Target sequence: MMPFERLEAWQCCHTLFLAIYRVTSRFPKHELYGLTSQMRRAAFSAPANIAEGSAKQGPREFRRFLDIALGSLAELAYAIRATTDLGLLTMEESRQLDELRAKAGRVTWGLYRRVQKLSNQHHRPTFQPSNLLTLPGGRS

Starting binder sequence: NEEAEATARRIMEEVAGLSEQSKKDIVSALEGLQDADPDEPEEDVIRLIRYFVAIGGYSPKVEELLIEYLRALRA

The target is a four helix bundle protein from unclassified Gemmatimonadota, and the design is a 75-residue minibinder. At the start, binder helix 2 runs along the target from R106 to N120, and helix 3 covers the target's D67, L70 and A74. Binder helices 1 and 2 also meet the target segment from F127 to L133. Every structure and effect on binding described here is a computed estimate, not a measurement.

Each mutant makes substitutions in the incumbent, the best binder design so far.

## Mutant 1

Q: Is this binder improved by I26A+Y51Q+A54M?

A: It appears not; predicted binding worsens sharply, and the binder can no longer be placed reliably. Binder Y51 had covered the target's L70, G71 and A74, a nonpolar patch that probably suits glutamine poorly. I26A may also loosen the binder's fold, but the effects cannot be separated.

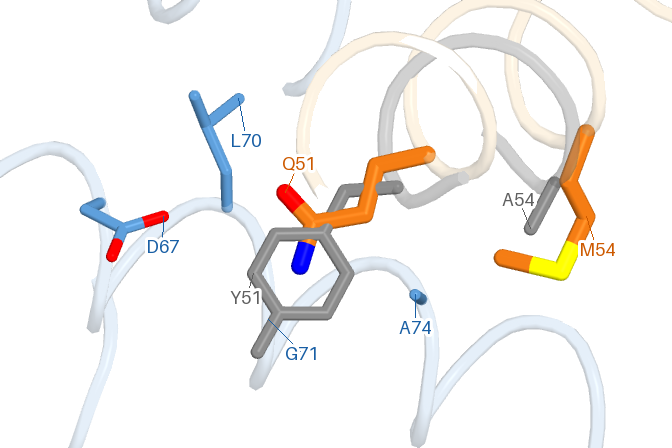
Y51Q+A54M near target D67, L70, G71 and A74, with old side chains gray, new ones orange and target residues blue. In every panel, a dashed line is a polar contact in that particular model; a bond that most other predictions lack is treated as absent in the text.

## Mutant 2

Q: How does predicted affinity change with Q21D+K24M+A29L?

A: Predicted affinity falls. On binder helix 2, D21 stays against target R106, M24 keeps little of lysine's contact with target L133, and L29 settles onto target W109. Binder S28 loses a hydrogen bond to target R113, and binder E40 a salt bridge to target R63. These losses may outweigh the new packing.

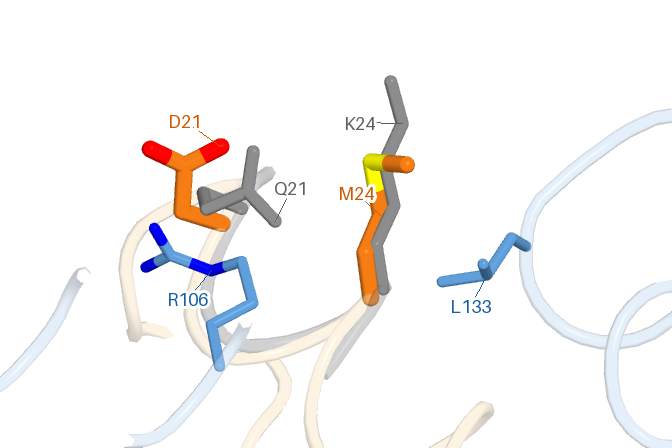
Q21D+K24M beside target R106 and L133.

## Mutant 3

Q: Is the E20D+S28M+G56F mutant predicted to be the better binder here?

A: Yes, predicted better, and it becomes the incumbent. Binder M28 trades serine's hydrogen bonds to target W109 and R113 for packing against W109. On helix 3, F56 reaches target R106, where glycine had only grazed target R101. Binder L48 and F52 also meet the tryptophan, while position 20 still has no lasting contact. Burying that large ring plausibly explains the gain, though no single substitution can be credited.

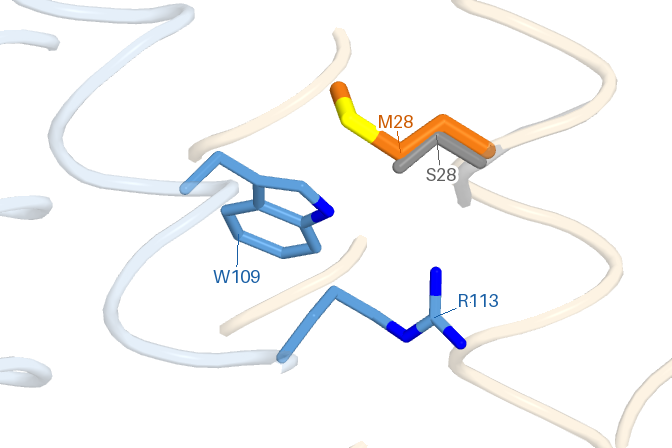
S28M beside target W109 and R113.

## Mutant 4

Q: Does E5R+R47D+A54P hurt or help binding to the target?

A: It is predicted to hurt badly, leaving no dependable bound arrangement. Binder E5 had rested on target F127, R47 had paired with target D67, and A54 had touched target A74. Aspartate at 47 would face a like charge, and proline could distort helix 3; either might contribute.

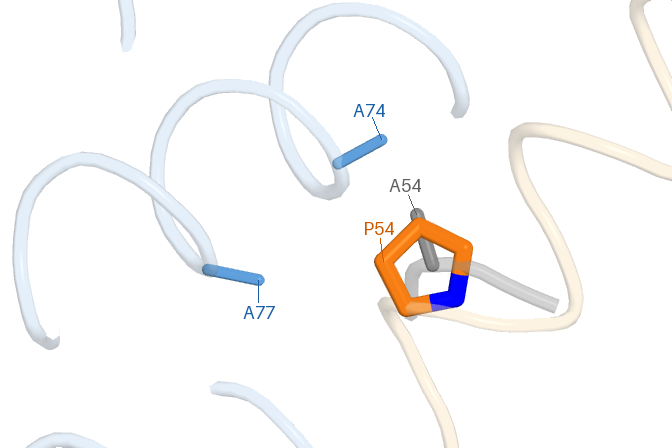
A54P near target A74 and A77.

## Mutant 5

Q: Is the incumbent improved by A54M alone?

A: It appears not; predicted binding is about the same, so alanine stays. Methionine lies against target A74 just as alanine does, and its extra length finds no new partner. This tolerance suggests that the other substitutions caused the drop in mutant 1, although the background differs.

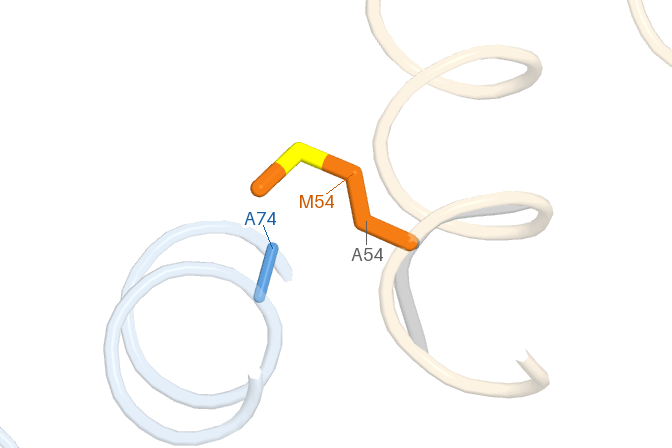
A54M beside target A74.

## Mutant 6

Q: What happens to predicted affinity with A29L alone?

A: Predicted affinity rises, and L29 is carried forward. Alanine on helix 2 had no stable contact, whereas leucine reaches target W109, and binder F56 gains contact with target A102. More nonpolar cover for the tryptophan is the likely benefit. The decline in mutant 2 therefore probably involved Q21D or K24M.

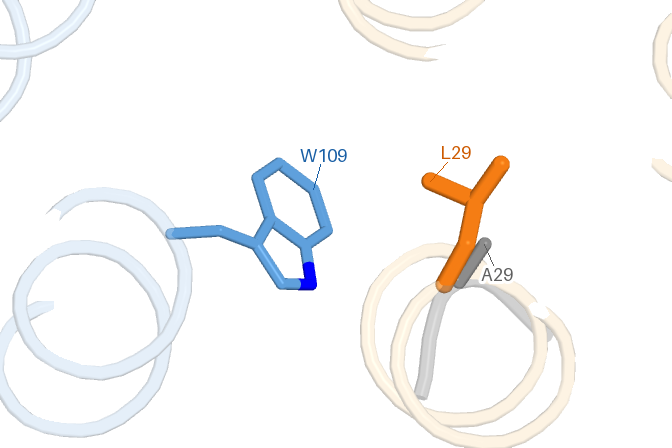
A29L beside target W109.

## Mutant 7

Q: Is the G32I mutant predicted to be the better binder?

A: Yes, predicted better, making it the new incumbent. Glycine on helix 2 offered only a backbone hydrogen bond to target Q116. Isoleucine keeps that bond and nestles against the target's W109, Y112 and R113, apparently filling an empty space. Binder F56 now meets the tryptophan too, while L29 eases away from it.

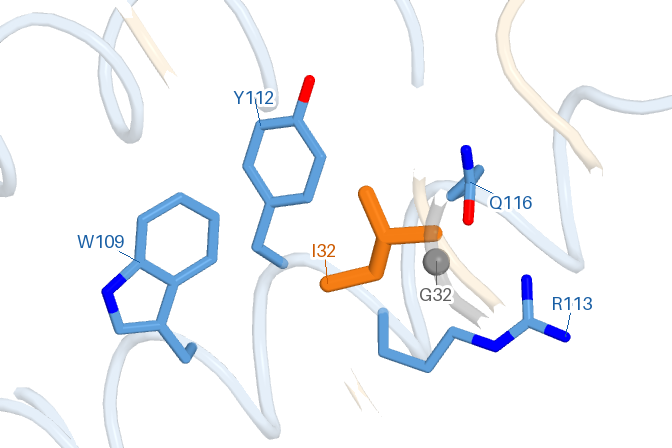
G32I among target W109, Y112, R113 and Q116.

## Mutant 8

Q: Does A8E+K23R+E31K hurt or help binding?

A: Neither, by prediction, and the incumbent stays. Binder position 8 loses its contact with target F127, position 23 its hydrogen bond to the backbone of target G138, and position 31 its packing against target P129. These contacts may matter little, or a new one between binder I55 and target W109 may offset them.

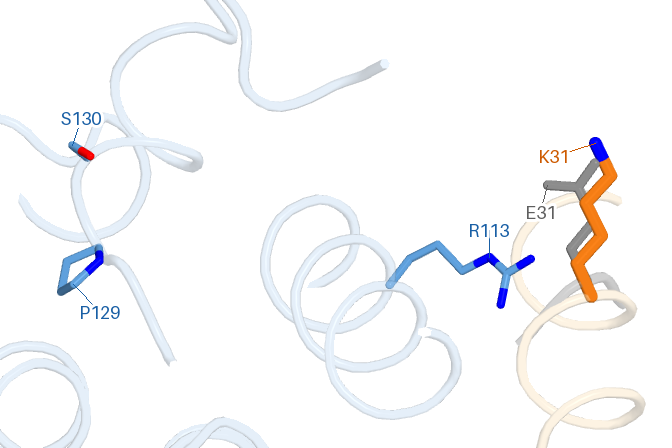
E31K near target R113, P129 and S130.

## Mutant 9

Q: Is the binder improved by Q34R+D35V+I55M?

A: It appears not; predicted binding is far worse. Binder R34 keeps the hydrogen bond to the backbone of target F127, but V35 cannot replace aspartate's salt bridge to target R113 and also loses a backbone bond to target Q116. Binder M55 extends to target G105 and W109, while its neighbor A54 leaves target A74. Lost charge pairing or crowding at helix 3 could be responsible.

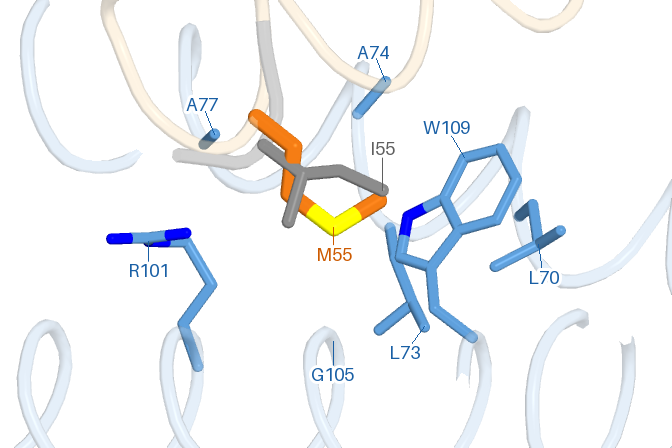
I55M among target L70, L73, A74, A77, R101, G105 and W109.

## Mutant 10

Q: How does predicted affinity respond to L29Y?

A: Predicted affinity holds steady, and leucine is retained. Tyrosine lies against target W109, which leucine now only brushes. With binder I32 already covering that ring, further contact may have little to add.

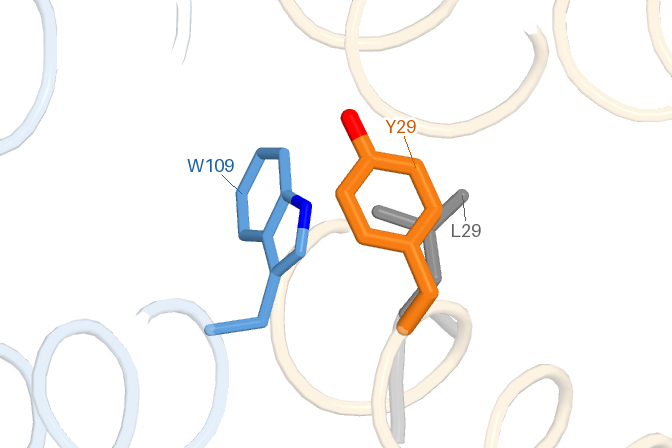
L29Y beside target W109.

## Mutant 11

Q: Is the I32F+D44T+F56H mutant predicted to bind better?

A: No, predicted far worse. Binder F32 keeps isoleucine's partners and also presses on target Q116, while position 44 remains without a stable contact. The smaller, more polar H56 only skims target R101 and R106, giving up phenylalanine's packing against target G105, R106 and W109. The salt bridges from binder D25 to target R106 and binder D35 to target R113 also disappear. Crowding at 32 and poorer cover at 56 may both contribute.

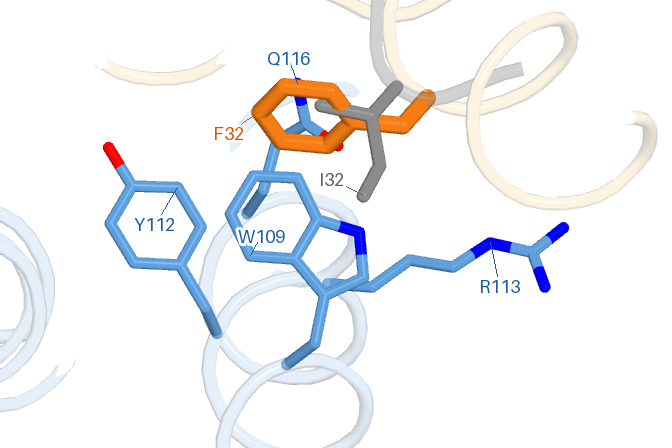
I32F among target W109, Y112, R113 and Q116.

## Mutant 12

Q: Does I32Y alone hurt or help binding?

A: It is predicted to hurt greatly. Tyrosine still touches the target's W109, Y112 and R113, but it leans on target Q116 and the backbone hydrogen bond there is lost. Since F32 kept that bond in a mutant that also fared badly, the shared problem may be an aromatic ring too bulky for this space.

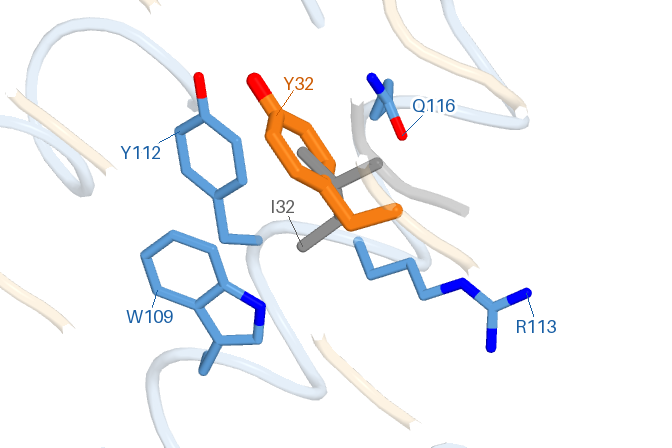
I32Y among target W109, Y112, R113 and Q116.

## Mutant 13

Q: Is the incumbent improved by F56W?

A: It appears not; predicted binding worsens severely, and the binder's placement becomes uncertain. Phenylalanine lies over the target's G105, between R106 and W109. A glycine leaves a shallow hollow on a helix surface, and this one probably cannot accommodate tryptophan's double ring.

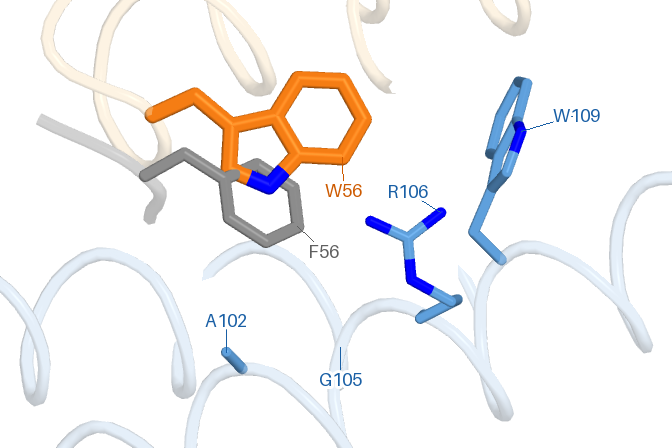
F56W near target A102, G105, R106 and W109.

## Mutant 14

Q: What change in predicted affinity results from R47P?

A: Predicted affinity falls. The binder loses its salt bridge to target D67, and proline makes no lasting contact in its place. Proline also lacks the backbone NH that helices use for hydrogen bonding, so strain in helix 3 may add to the cost.

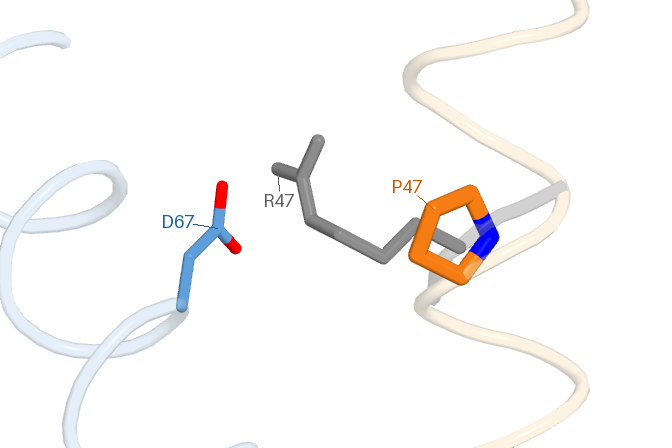
R47P near target D67.

## Mutant 15

Q: Is the R9I mutant predicted to be the better binder?

A: No, predicted comparable, so arginine stays. On binder helix 1, R9 rests against target L132, which the shorter isoleucine hardly reaches. That contact seems to contribute little.

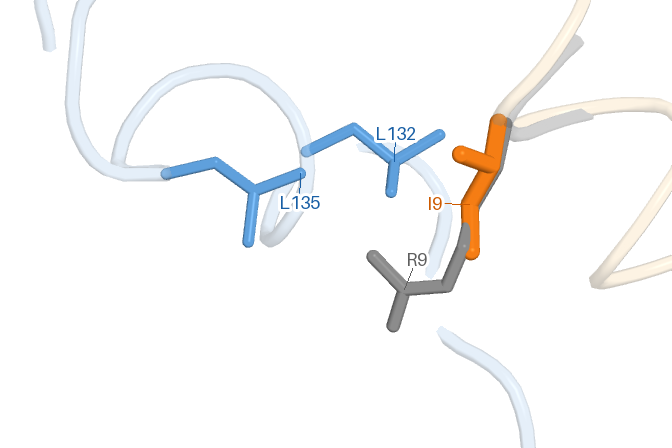
R9I near target L132 and L135.

## Mutant 16

Q: Does D35E+F56Y+Y69A hurt or help binding?

A: It hurts predicted binding by a wide margin. Binder E35 keeps the charge yet loses the salt bridge to target R113, touching target H123 instead. Binder Y56 hydrogen-bonds to the target backbone at A102 and R106 but gives up packing against target G105 and W109. Y69A, on helix 4, removes faint contacts with target F127 and P129. The longer acid and the added hydroxyl may each spoil a close fit, though neither is tested alone.

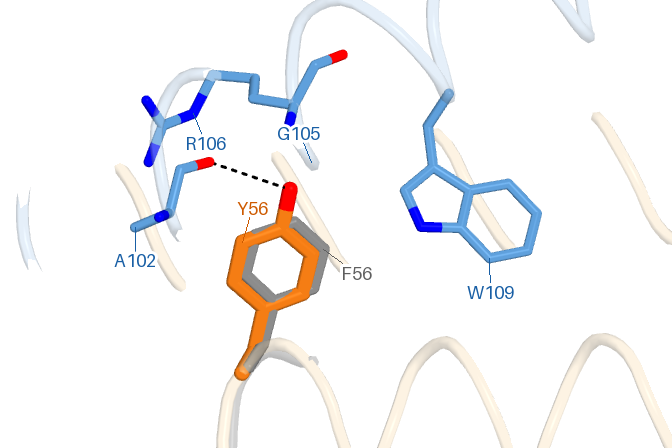
F56Y near target A102, G105, R106 and W109.

## Mutant 17

Q: Is the binder improved by D25W+V27Q+L30Y?

A: It appears not; predicted binding drops steeply, and no trustworthy complex emerges. On helix 2, D25 had formed a salt bridge with target R106, V27 had fitted against target P129, S130 and L133, and L30 had touched the same proline. Losing the charge, putting a polar amide in a largely nonpolar spot and adding bulk are all possible causes.

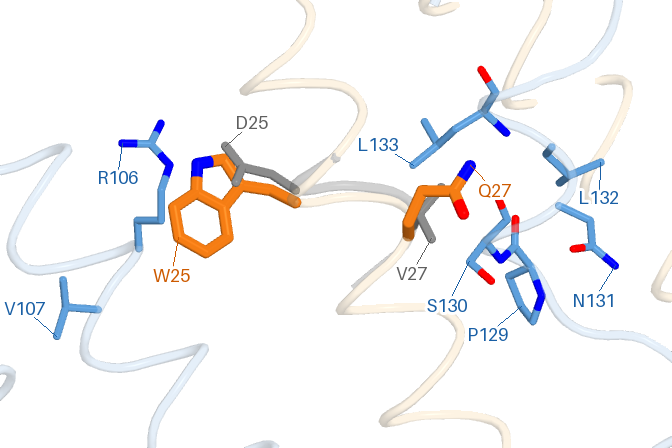
D25W+V27Q laid onto the earlier design's pose, near target R106, P129, S130 and L133.

## What the target wants

The best design overall is mutant 7, with this sequence: NEEAEATARRIMEEVAGLSDQSKKDIVMLLEILQDADPDEPEEDVIRLIRYFVAIFGYSPKVEELLIEYLRALRA

It carries E20D+S28M+A29L+G32I+G56F and is predicted to bind far better than the start, with a confidently modelled interface.

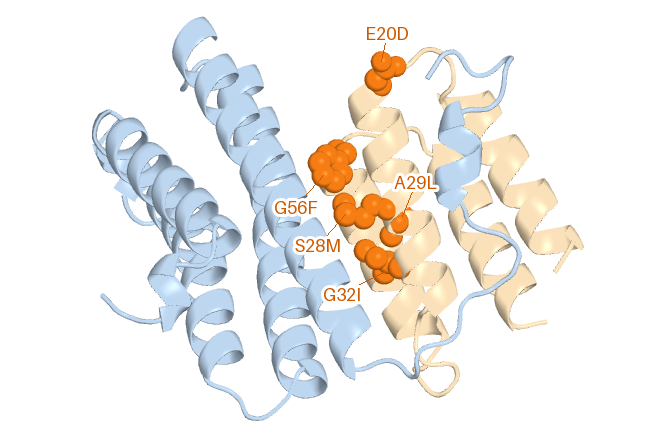
The final complex, with the target pale blue, the binder pale orange and side chains that differ from the start as orange spheres.

The predictions favor a close-fitting nonpolar surround for target W109, supplied by binder M28, I32, L48, F52 and F56. Size matters: isoleucine at 32 does better than glycine or tyrosine, and phenylalanine at 56 much better than tryptophan. Mutants with histidine or tyrosine at 56 also fare poorly, though alongside other substitutions. Nearby position 29 favors leucine over alanine and accepts tyrosine.

Around this center, the favored design keeps binder Y51 and I55 on the target's L70 and A74, and nonpolar V27 and L30 on target P129. Its charges complement the target's: binder D25, D35 and D37 pair with target R106, R113 and R60, respectively, and binder R47 with target D67. Of these binder positions, only 47 is tested alone, so the individual worth of the others is less certain.

Binder positions 8, 9, 23 and 31 tolerate the substitutions tried, as does 54 with methionine, without predicted gain. The predictions favor avoiding proline in helix 3, aromatic rings at 32, larger or more polar rings at 56, and substitutions that break the salt bridges at 25, 35 or 47.